Designing a minibinder for ketohexokinase

A glutamine sits beside a leucine and near a valine on one helix of a gammaproteobacterial ketohexokinase, a polar side chain in greasy company. This enzyme is the target, and a 74-residue minibinder lays its first helix across that spot, with its second helix reaching a nearby loop. All structures and binding effects described here come from computational prediction, not from laboratory measurement.

Target sequence: MISDPAESVRAHPAGSVLGVGIAVLDLVNEVEVYPAEDDEVRALALRRVRGGNVTNSLAVLSQLGHPCRWVGTLGDDAAADLILDDLAGHGIEARDAVRVPGGTTPTSSILLSRAGGSRTIVHFRDLPELSAEDFGRVSLAGLARVHFEGRNPQETARMIRRVREEAPEVPISVELEKHRPGIEALLHGPQVLLASRAYAHAVGFEDPDAFLEDLLMHSDARLCVVARGAEGAAFLERGGHVQRVPAYVPTRVVDTLGAGDVFNAGVIHGLLEDLPAAEAVEQAVKLAGLKCGHPGIVTERASPPISDRT

Starting binder: MTKEERLAYNSRVIHGFEIRLDSLLIQIGMAQVKIEDGNTPALEAELAALQQRSADVAAEFDRTYERFLAQNRQ

Backbone model:
Amino acid sequence: MISDPAESVRAHPAGSVLGVGIAVLDLVNEVEVYPAEDDEVRALALRRVRGGNVTNSLAVLSQLGHPCRWVGTLGDDAAADLILDDLAGHGIEARDAVRVPGGTTPTSSILLSRAGGSRTIVHFRDLPELSAEDFGRVSLAGLARVHFEGRNPQETARMIRRVREEAPEVPISVELEKHRPGIEALLHGPQVLLASRAYAHAVGFEDPDAFLEDLLMHSDARLCVVARGAEGAAFLERGGHVQRVPAYVPTRVVDTLGAGDVFNAGVIHGLLEDLPAAEAVEQAVKLAGLKCGHPGIVTERASPPISDRT
Amino acid sequence: MTKEERLAYNSRVIHGFEIRLDSLLIQIGMAQVKIEDGNTPALEAELAALQQRSADVAAEFDRTYERFLAQNRQ
Repeated sequence: MISDPAESVRAHPAGSVLGVGIAVLDLVNEVEVYPAEDDEVRALALRRVRGGNVTNSLAVLSQLGHPCRWVGTLGDDAAADLILDDLAGHGIEARDAVRVPGGTTPTSSILLSRAGGSRTIVHFRDLPELSAEDFGRVSLAGLARVHFEGRNPQETARMIRRVREEAPEVPISVELEKHRPGIEALLHGPQVLLASRAYAHAVGFEDPDAFLEDLLMHSDARLCVVARGAEGAAFLERGGHVQRVPAYVPTRVVDTLGAGDVFNAGVIHGLLEDLPAAEAVEQAVKLAGLKCGHPGIVTERASPPISDRT
Repeated sequence: MTKEERLAYNSRVIHGFEIRLDSLLIQIGMAQVKIEDGNTPALEAELAALQQRSADVAAEFDRTYERFLAQNRQ
């Protein structure tokens, strides 16, 4: 972990970024060829990866020098311990996390096939998400921003309302990825909405201009942003007009996993640096593009054998 | 220390290197973004320092990983 603010991205004097969202433990088995039903194959590699869109963005923000805190629910199990260790390793404070007694942390079992390039995911989730009552016990002191995953709409809307009422000086951002029943309640209170192309499509828009105008009109936001993948991004500030930012295309696209979370972190970083929206979005597009051009760390080299029984 | 405790410790150490290298990747990316927006000698120095630190951490990671493999052969 980089902790020398004088030689890297300048450490911020303002408060912490509080992120609210789910955490998931992904168990990724890489196989040569996708197995037939009832078959048994030996994995080439096994990786344990912390997931969750907000936790991924917080990791990037922490790496860029921002103090970060996370709150959400975890089970009462070994997967929760692994997630907490990962967050601590990223310098993300998670003491407010709610351990649900007898609960099971969300997990994904993932088969990643080299030969076919396929990814098969079995997701397990049986854990309540953070309640507004539990959020009510979280201190709002010393915050530079609260960033919410756009999920759990009734409870999240109550959390947003609390922040607006008790800490009105603290900016709020919300990520909008999936169109969930009742999600429109999350449009009231945040100053910044970060939407995916999938969200725009799910609510009936192909044109980013029309989408952003509609989103801003039906929200309290000051800034609405839509990530557009290979087409870059677009944004709209209240009182302005839609602006488009072209994609940054690396020489070689290697890995697009988590690019949306890197983009969102890049926008939030730029806003924390007091950049104009155009510069924040432009910087975020470039950071996400550069990230896609770099290979991940090779797991088979990075992990010693855990057991010799397999 | 038991075998299970040693393997768990080794796994945490390896994970720590992965986090450090990923962090340096992000910082290198941001430095490159800033250079494209308006290069300065200070930004060039920052990028070079980050790249050197990344190489140093990667070398330390390789040595540590080899040591853990040797332990597992015993």

Each mutant is made from, and compared with, the incumbent, meaning the best binder so far. Mutations are always in the binder.

If Arg20Leu and Met30Phe are made, is the predicted binder stronger or weaker? Both lie in helix 1, where Arg20 has no lasting partner and Met30 rests against the target's Leu64, His269 and Gln283.

Result: Much weaker, and the starting design stays. The mutant cannot be placed reliably on the target. A rigid ring may not fit where flexible methionine does, though the loss of Arg20 could also matter.

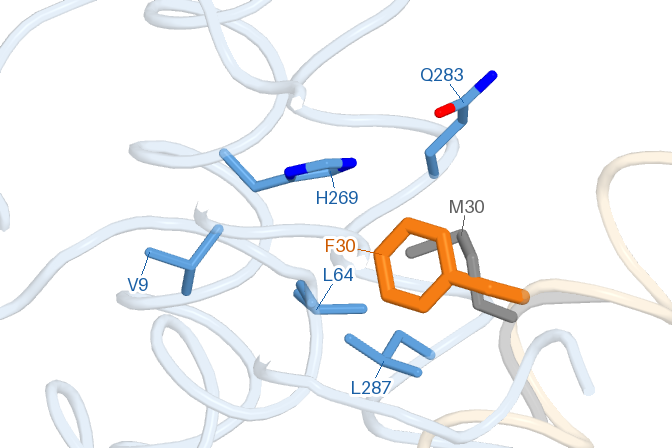
Met30Phe near the target's Leu64, His269 and Gln283, with the old side chain gray, the new one orange and target residues blue. Throughout, dashed lines are the polar contacts of just the one model drawn; the text goes by what most predictions agree on, which may be fewer bonds.

Do Leu7Arg and Ile19Arg improve modelled recognition of the target? On helix 1, Leu7 grazes the target's Pro305, while Ile19 lies against its Gly89 and His90.

Result: No, modelled recognition worsens greatly, and no trustworthy binding arrangement emerges. Both mutations replace a hydrophobic side chain with a long, charged one, which plausibly spoils the close fit at position 19.

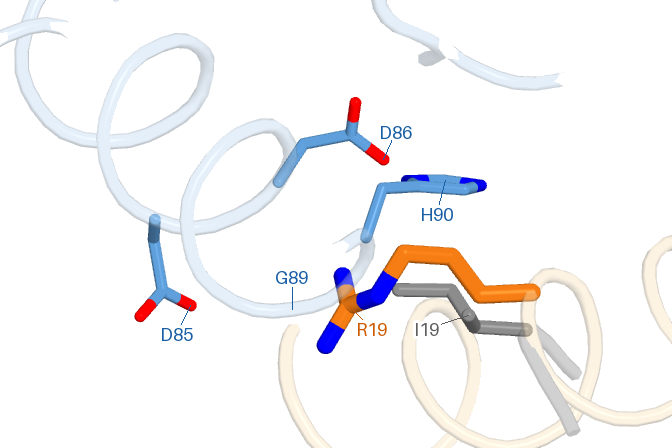
Ile19Arg beside the target's Asp86, Gly89 and His90.

Do Glu36Val and Asp62Glu sacrifice predicted binding strength? Glu36, on helix 1, brushes the target's Tyr248 and Lys286, and Asp62, on helix 2, forms a salt bridge with its Arg301.

Result: Yes, predicted strength is sacrificed, and the binder's placement becomes uncertain. Removing an acid near a lysine or lengthening a salt-bridging side chain could each be responsible.

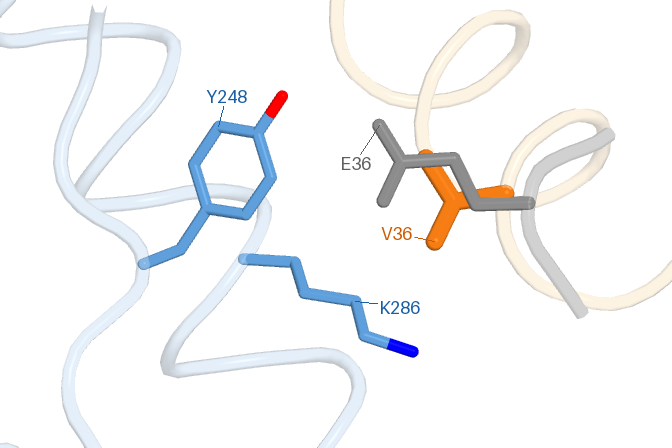
Glu36Val with the target's Tyr248 and Lys286.

Are Val33Ile and Gly38Arg expected to make the binder stickier? Val33, on helix 1, leans on the target's Gln283 and Lys286, while Gly38 sits in a loop without consistent target contact.

Result: Yes, it is predicted to be far stickier, and this mutant becomes the incumbent. Ile33 keeps valine's partners and adds the target's Leu287 and Leu290. Arg38 finds no stable partner, and the binder's Asp37 loses its salt bridge to target Lys286. Isoleucine's extra carbon probably fills hydrophobic space, although neither mutation is tested alone.

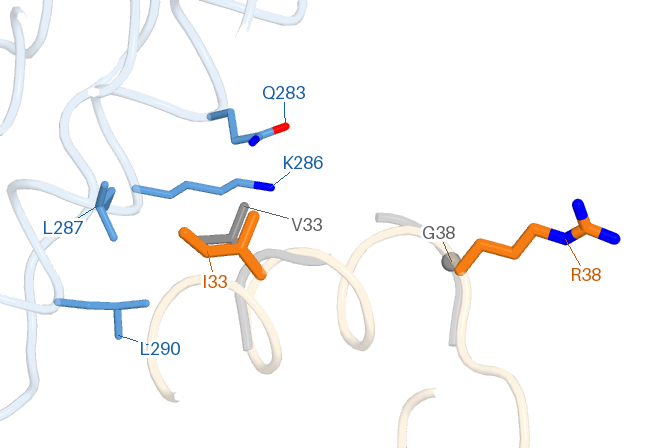
Val33Ile and Gly38Arg, shown with the target's Gln283, Lys286, Leu287 and Leu290.

Where does the Lys3Arg mutant stand relative to the incumbent in computed binding? Lys3, near the start of helix 1, now only skims the target's Asp308 and Thr310.

Result: Far behind in the prediction. The binder shifts, and Arg3 hydrogen bonds to the backbone of target Ala43 while pressing against the like-charged target Arg42. The binder's Glu18 leaves target Val298, and its Asp22 loses a salt bridge to target Lys291. Repulsion and these losses probably outweigh the new bond.

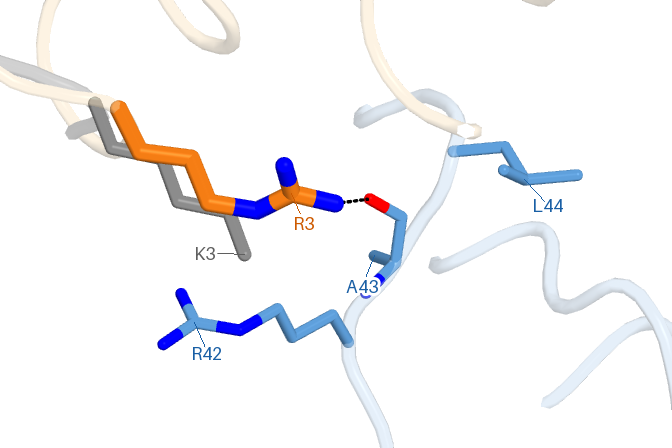
Lys3Arg near the target's Arg42, Ala43 and Leu44, with the old binder laid onto the new pose.

Which way does predicted affinity move with Ile33Phe and Ala58Gln? Ile33 nestles among the target's Gln283, Lys286, Leu287 and Leu290, and Ala58, on helix 2, just reaches its Arg301.

Result: Predicted affinity moves sharply downward. Phe33 retains only target Gln283, and Gln58 grazes target Pro295. The displaced binder gains some contacts, including a hydrogen bond from its Tyr65 to target Glu30, but its Asp22 and Asp62 lose their salt bridges. The ring may be too bulky for the space isoleucine fills, though Gln58 could share the blame.

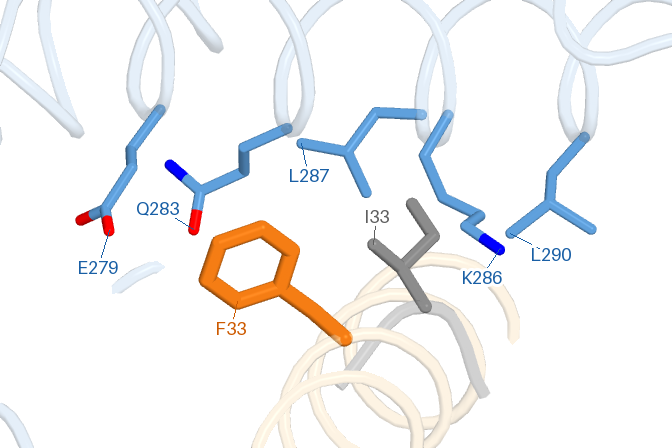
Ile33Phe among the target's Gln283, Lys286, Leu287 and Leu290.

If Glu36Asp and Asp62Asn are made, would you expect a stronger or weaker binder? Glu36 lightly touches the target's Lys286, and Asp62 pairs with its positively charged Arg301.

Result: Much weaker, by prediction. Asp36 has no regular partner, and Asn62 merely brushes target Pro305. As the binder moves, its Glu18 gains a salt bridge to target Arg47, but its Asp22 loses target Gln63 and Lys291. Neutralizing position 62 may release helix 2, although the shorter residue 36 could contribute.

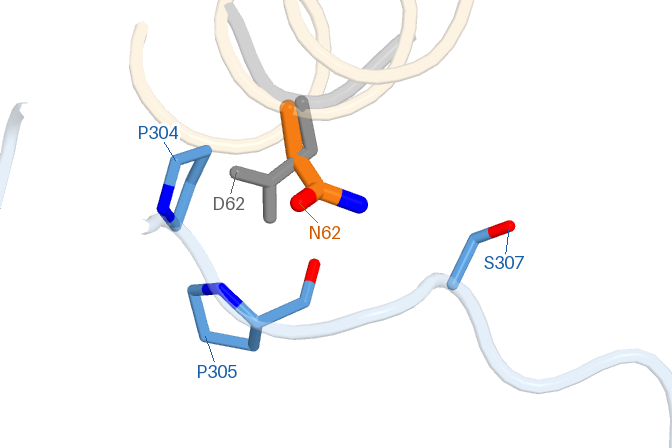
Asp62Asn near the target's Pro304, Pro305 and Ser307, with the old binder overlaid on the new pose.

Do Leu7Val and Met30Leu confer better computed recognition? Leu7 makes glancing contact with the target's Pro305, Ile306 and Asp308, while Met30 sits against its Leu64 and His269.

Result: No, computed recognition is far worse, with no dependable bound arrangement. Leucine is hydrophobic too, so its shorter, branched shape may be the trouble at position 30, but Val7 cannot be cleared.

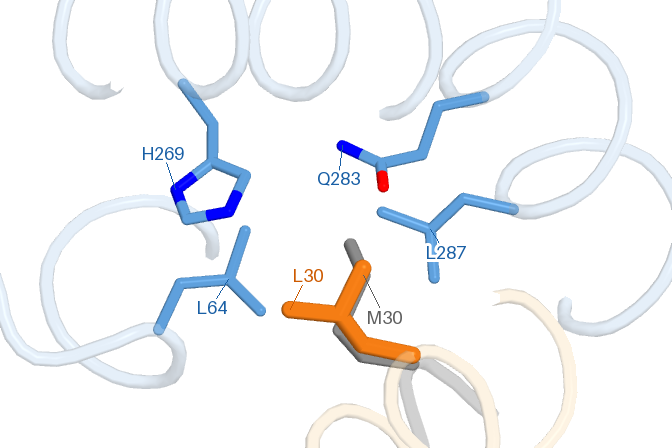
Met30Leu with the target's Leu64, His269, Gln283 and Leu287.

Does Ile14Leu sacrifice modelled binding strength? In the incumbent, Ile14 on helix 1 makes only faint contact with the target's Ser303.

Result: Yes, modelled strength falls. Leu14 holds no lasting contact, the binder shifts, and its Asp22 loses both the hydrogen bond to target Gln63 and the salt bridge to target Lys291. The faint local contact does not explain this wider change.

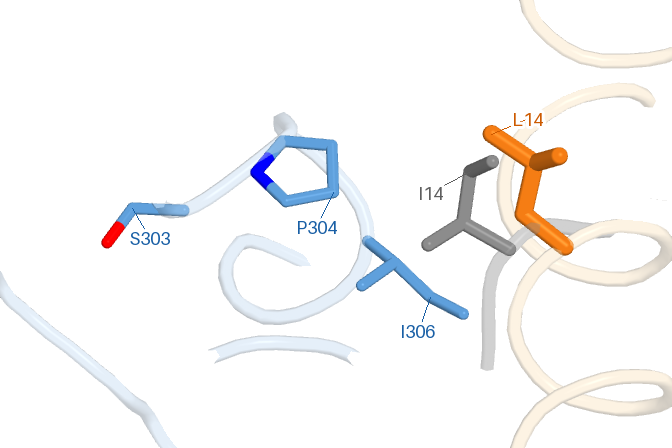
Ile14Leu near the target's Ser303, Pro304 and Ile306.

Is Met30Lys predicted to make the binder stickier? The methionine lies against the target's Leu64 and His269.

Result: No, it is expected to be far less sticky, and the binder finds no convincing placement. This lone mutation shows that position 30 matters in its own right. Lysine is long and flexible like methionine, but burying its charge beside a leucine is probably costly.

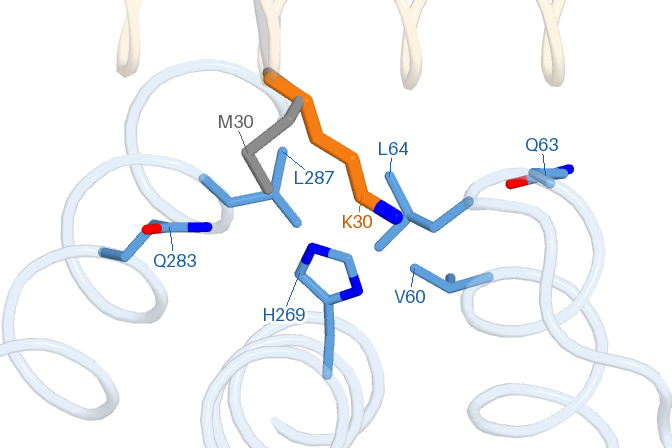
Met30Lys near the target's Leu64, His269 and Leu287, with the mutant laid onto the earlier design's pose.

Where does a mutant with Ile19Val and Phe61Leu stand against the incumbent in predicted binding? Ile19 covers the target's Gly89 and His90, and Phe61, on helix 2, rests on its Arg301.

Result: It is computed to be far behind, and its position on the target is unresolved. Both mutations shrink a hydrophobic side chain, so lost packing on either helix is a reasonable guess.

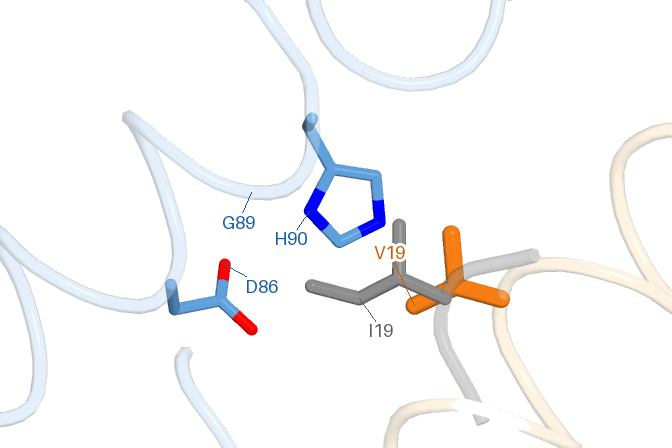
Ile19Val beside the target's Asp86, Gly89 and His90.

In which direction does computed affinity move with His15Tyr and Ile19Leu? His15, on helix 1, hydrogen bonds to the target's Asp86, and Ile19, a turn away, meets its Gly89 and His90.

Result: Steeply downward, as modelled. Tyr15 still bonds to target Asp86 and also lies against it, but Leu19 keeps only target His90. The binder shifts, losing contacts with target Val298 and Lys291. Position 19 may need isoleucine's particular shape, though it is never mutated alone and the larger Tyr15 could also move the helix.

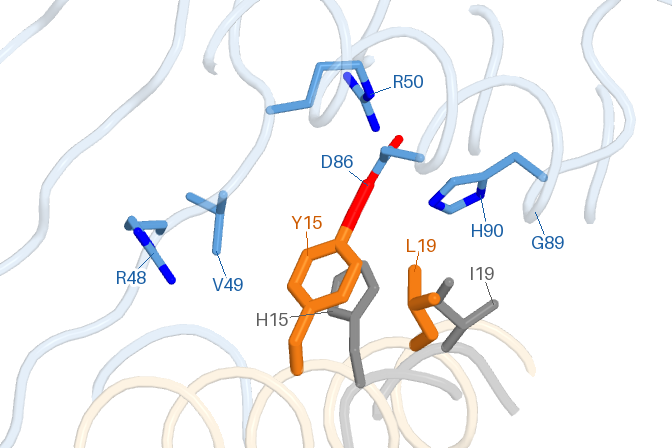
Ile19Leu and His15Tyr with the target's Arg48, Asp86, Gly89 and His90.

If Asp22Glu and Ser23Ala are made, is the modelled binder stronger or weaker? Midway along helix 1, Asp22 hydrogen bonds to the target's Gln63 and forms a salt bridge with its Lys291. Ser23 rests against the same glutamine.

Result: Stronger in the prediction, so both mutations join the incumbent. Glu22 only grazes the target's Gln63, His90 and Ile297, while Ala23 stays against that glutamine and the binder's Gln27 gains a hydrogen bond to its backbone. Glutamate and alanine favor helices more than the residues they replace, which, with the new bond, may offset the lost polar contacts.

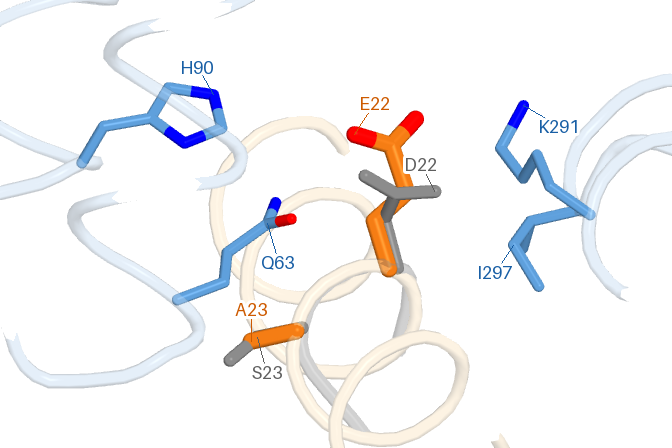
Asp22Glu and Ser23Ala with the target's Gln63, His90, Lys291 and Ile297.

Does Glu22Tyr improve predicted recognition? Glu22 sits loosely among the target's Gln63, His90 and Ile297.

Result: No, predicted recognition worsens greatly. Tyr22 settles against the target's Val60 and His90, but the binder moves. Although its Gln32 reaches target Leu290, its Gln27 loses the backbone bond, and its Ile26 and Met30 leave target Leu287. The ring seems to win room at the expense of the rest of the helix.

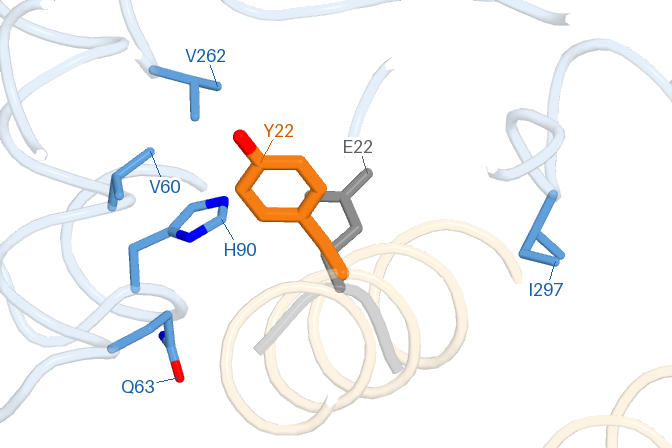
Glu22Tyr among the target's Val60, Gln63, His90 and Ile297.

Does Gly29Leu sacrifice computed binding strength? Gly29, within helix 1, scarcely reaches the target's Leu287 and Leu290.

Result: No, computed strength improves, making this the incumbent. Leu29 fits against the target's Leu290, Lys291 and His294, and the binder's Ile26 trades target Leu287 for Lys291. Leucine probably fills a gap left by glycine and may also steady the helix.

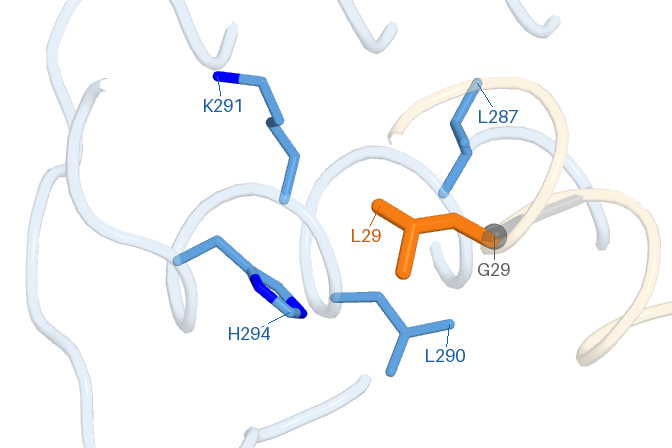
Gly29Leu with the target's Leu287, Leu290, Lys291 and His294.

Are Asn10Gln and Ser54Tyr expected to make the binder stickier? Neither Asn10 on helix 1 nor Ser54 on helix 2 consistently touches the target.

Result: No, predicted stickiness is about unchanged, and the incumbent stays. Gln10 remains unengaged, Tyr54 skims the target's Ile297 and Arg301, and the binder's Glu22 gains a salt bridge to target Lys291. The mutated positions may be too peripheral to add much.

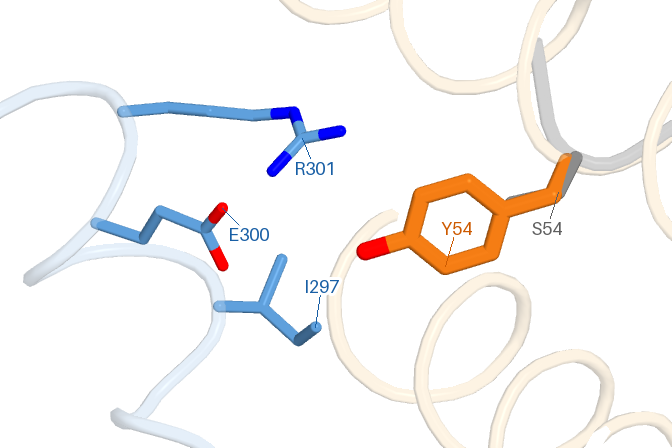
Ser54Tyr near the target's Ile297, Glu300 and Arg301.

Where does a mutant with Ser11Glu and Ser54Tyr stand relative to the incumbent in modelled binding? Ser11, on helix 1, lacks a regular target partner, as does Ser54.

Result: About level in the prediction, so neither mutation is kept. Glu11 forms a salt bridge with target Arg48, and Tyr54 again brushes target Ile297 and Arg301. The binder's Glu22 pairs with target Lys291 and, like its Phe61, meets target Ile297. Salt bridges near solvent may gain little because water competes for the charges.

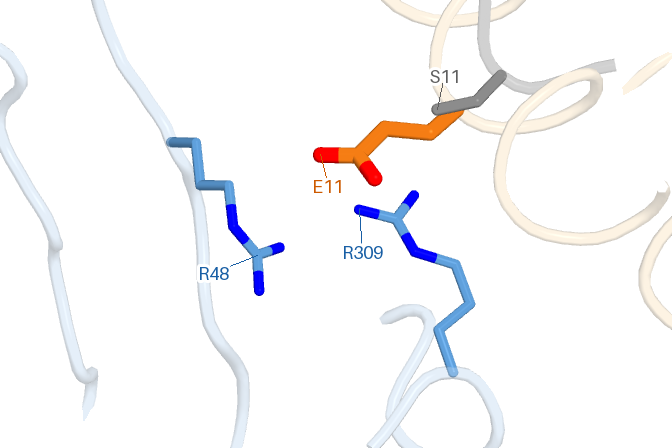
Ser11Glu with the target's Arg48 and Arg309.

The best design overall carries Asp22Glu, Ser23Ala, Gly29Leu, Val33Ile and Gly38Arg. It is predicted to bind far better than the start, with a confidently modelled interface.

Final binder: MTKEERLAYNSRVIHGFEIRLEALLIQILMAQIKIEDRNTPALEAELAALQQRSADVAAEFDRTYERFLAQNRQ

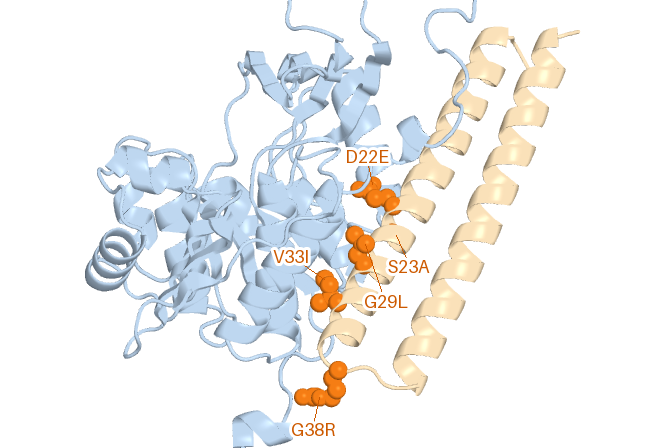
The whole final complex, with the target pale blue, the binder pale orange and side chains that differ from the start as orange spheres.

The predictions favor a binder whose first helix presents a closely fitted hydrophobic face. Its Leu25, Ile26, Leu29, Met30 and Ile33 cover the target around Leu64, Leu287, Leu290 and Lys291. Leucine is preferred to glycine at 29, flexible, uncharged methionine at 30, and probably isoleucine at 33. Around target Gln63, they favor the helix-forming binder pair Glu22 and Ala23, with Gln27 bonding to the target backbone.

Further along, the binder's Ile19 covers target Gly89 and His90, its His15 bonds to target Asp86, and its Glu18 and Leu21 rest on target Ile297. The binder's Ile14 and aromatic Phe61 and Tyr65 hold the target loop from Arg301 to Pro304.

The predictions disfavor tyrosine at binder position 22, lysine at 30, and even the conservative Lys3Arg and Ile14Leu. Less certainly, because the mutations come in pairs, they disfavor rings at 30 and 33 and replacement of Ile19 or Asp62. Extra salt bridges bring no clear predicted gain, and the favored route is to fill hydrophobic gaps without displacing the helix.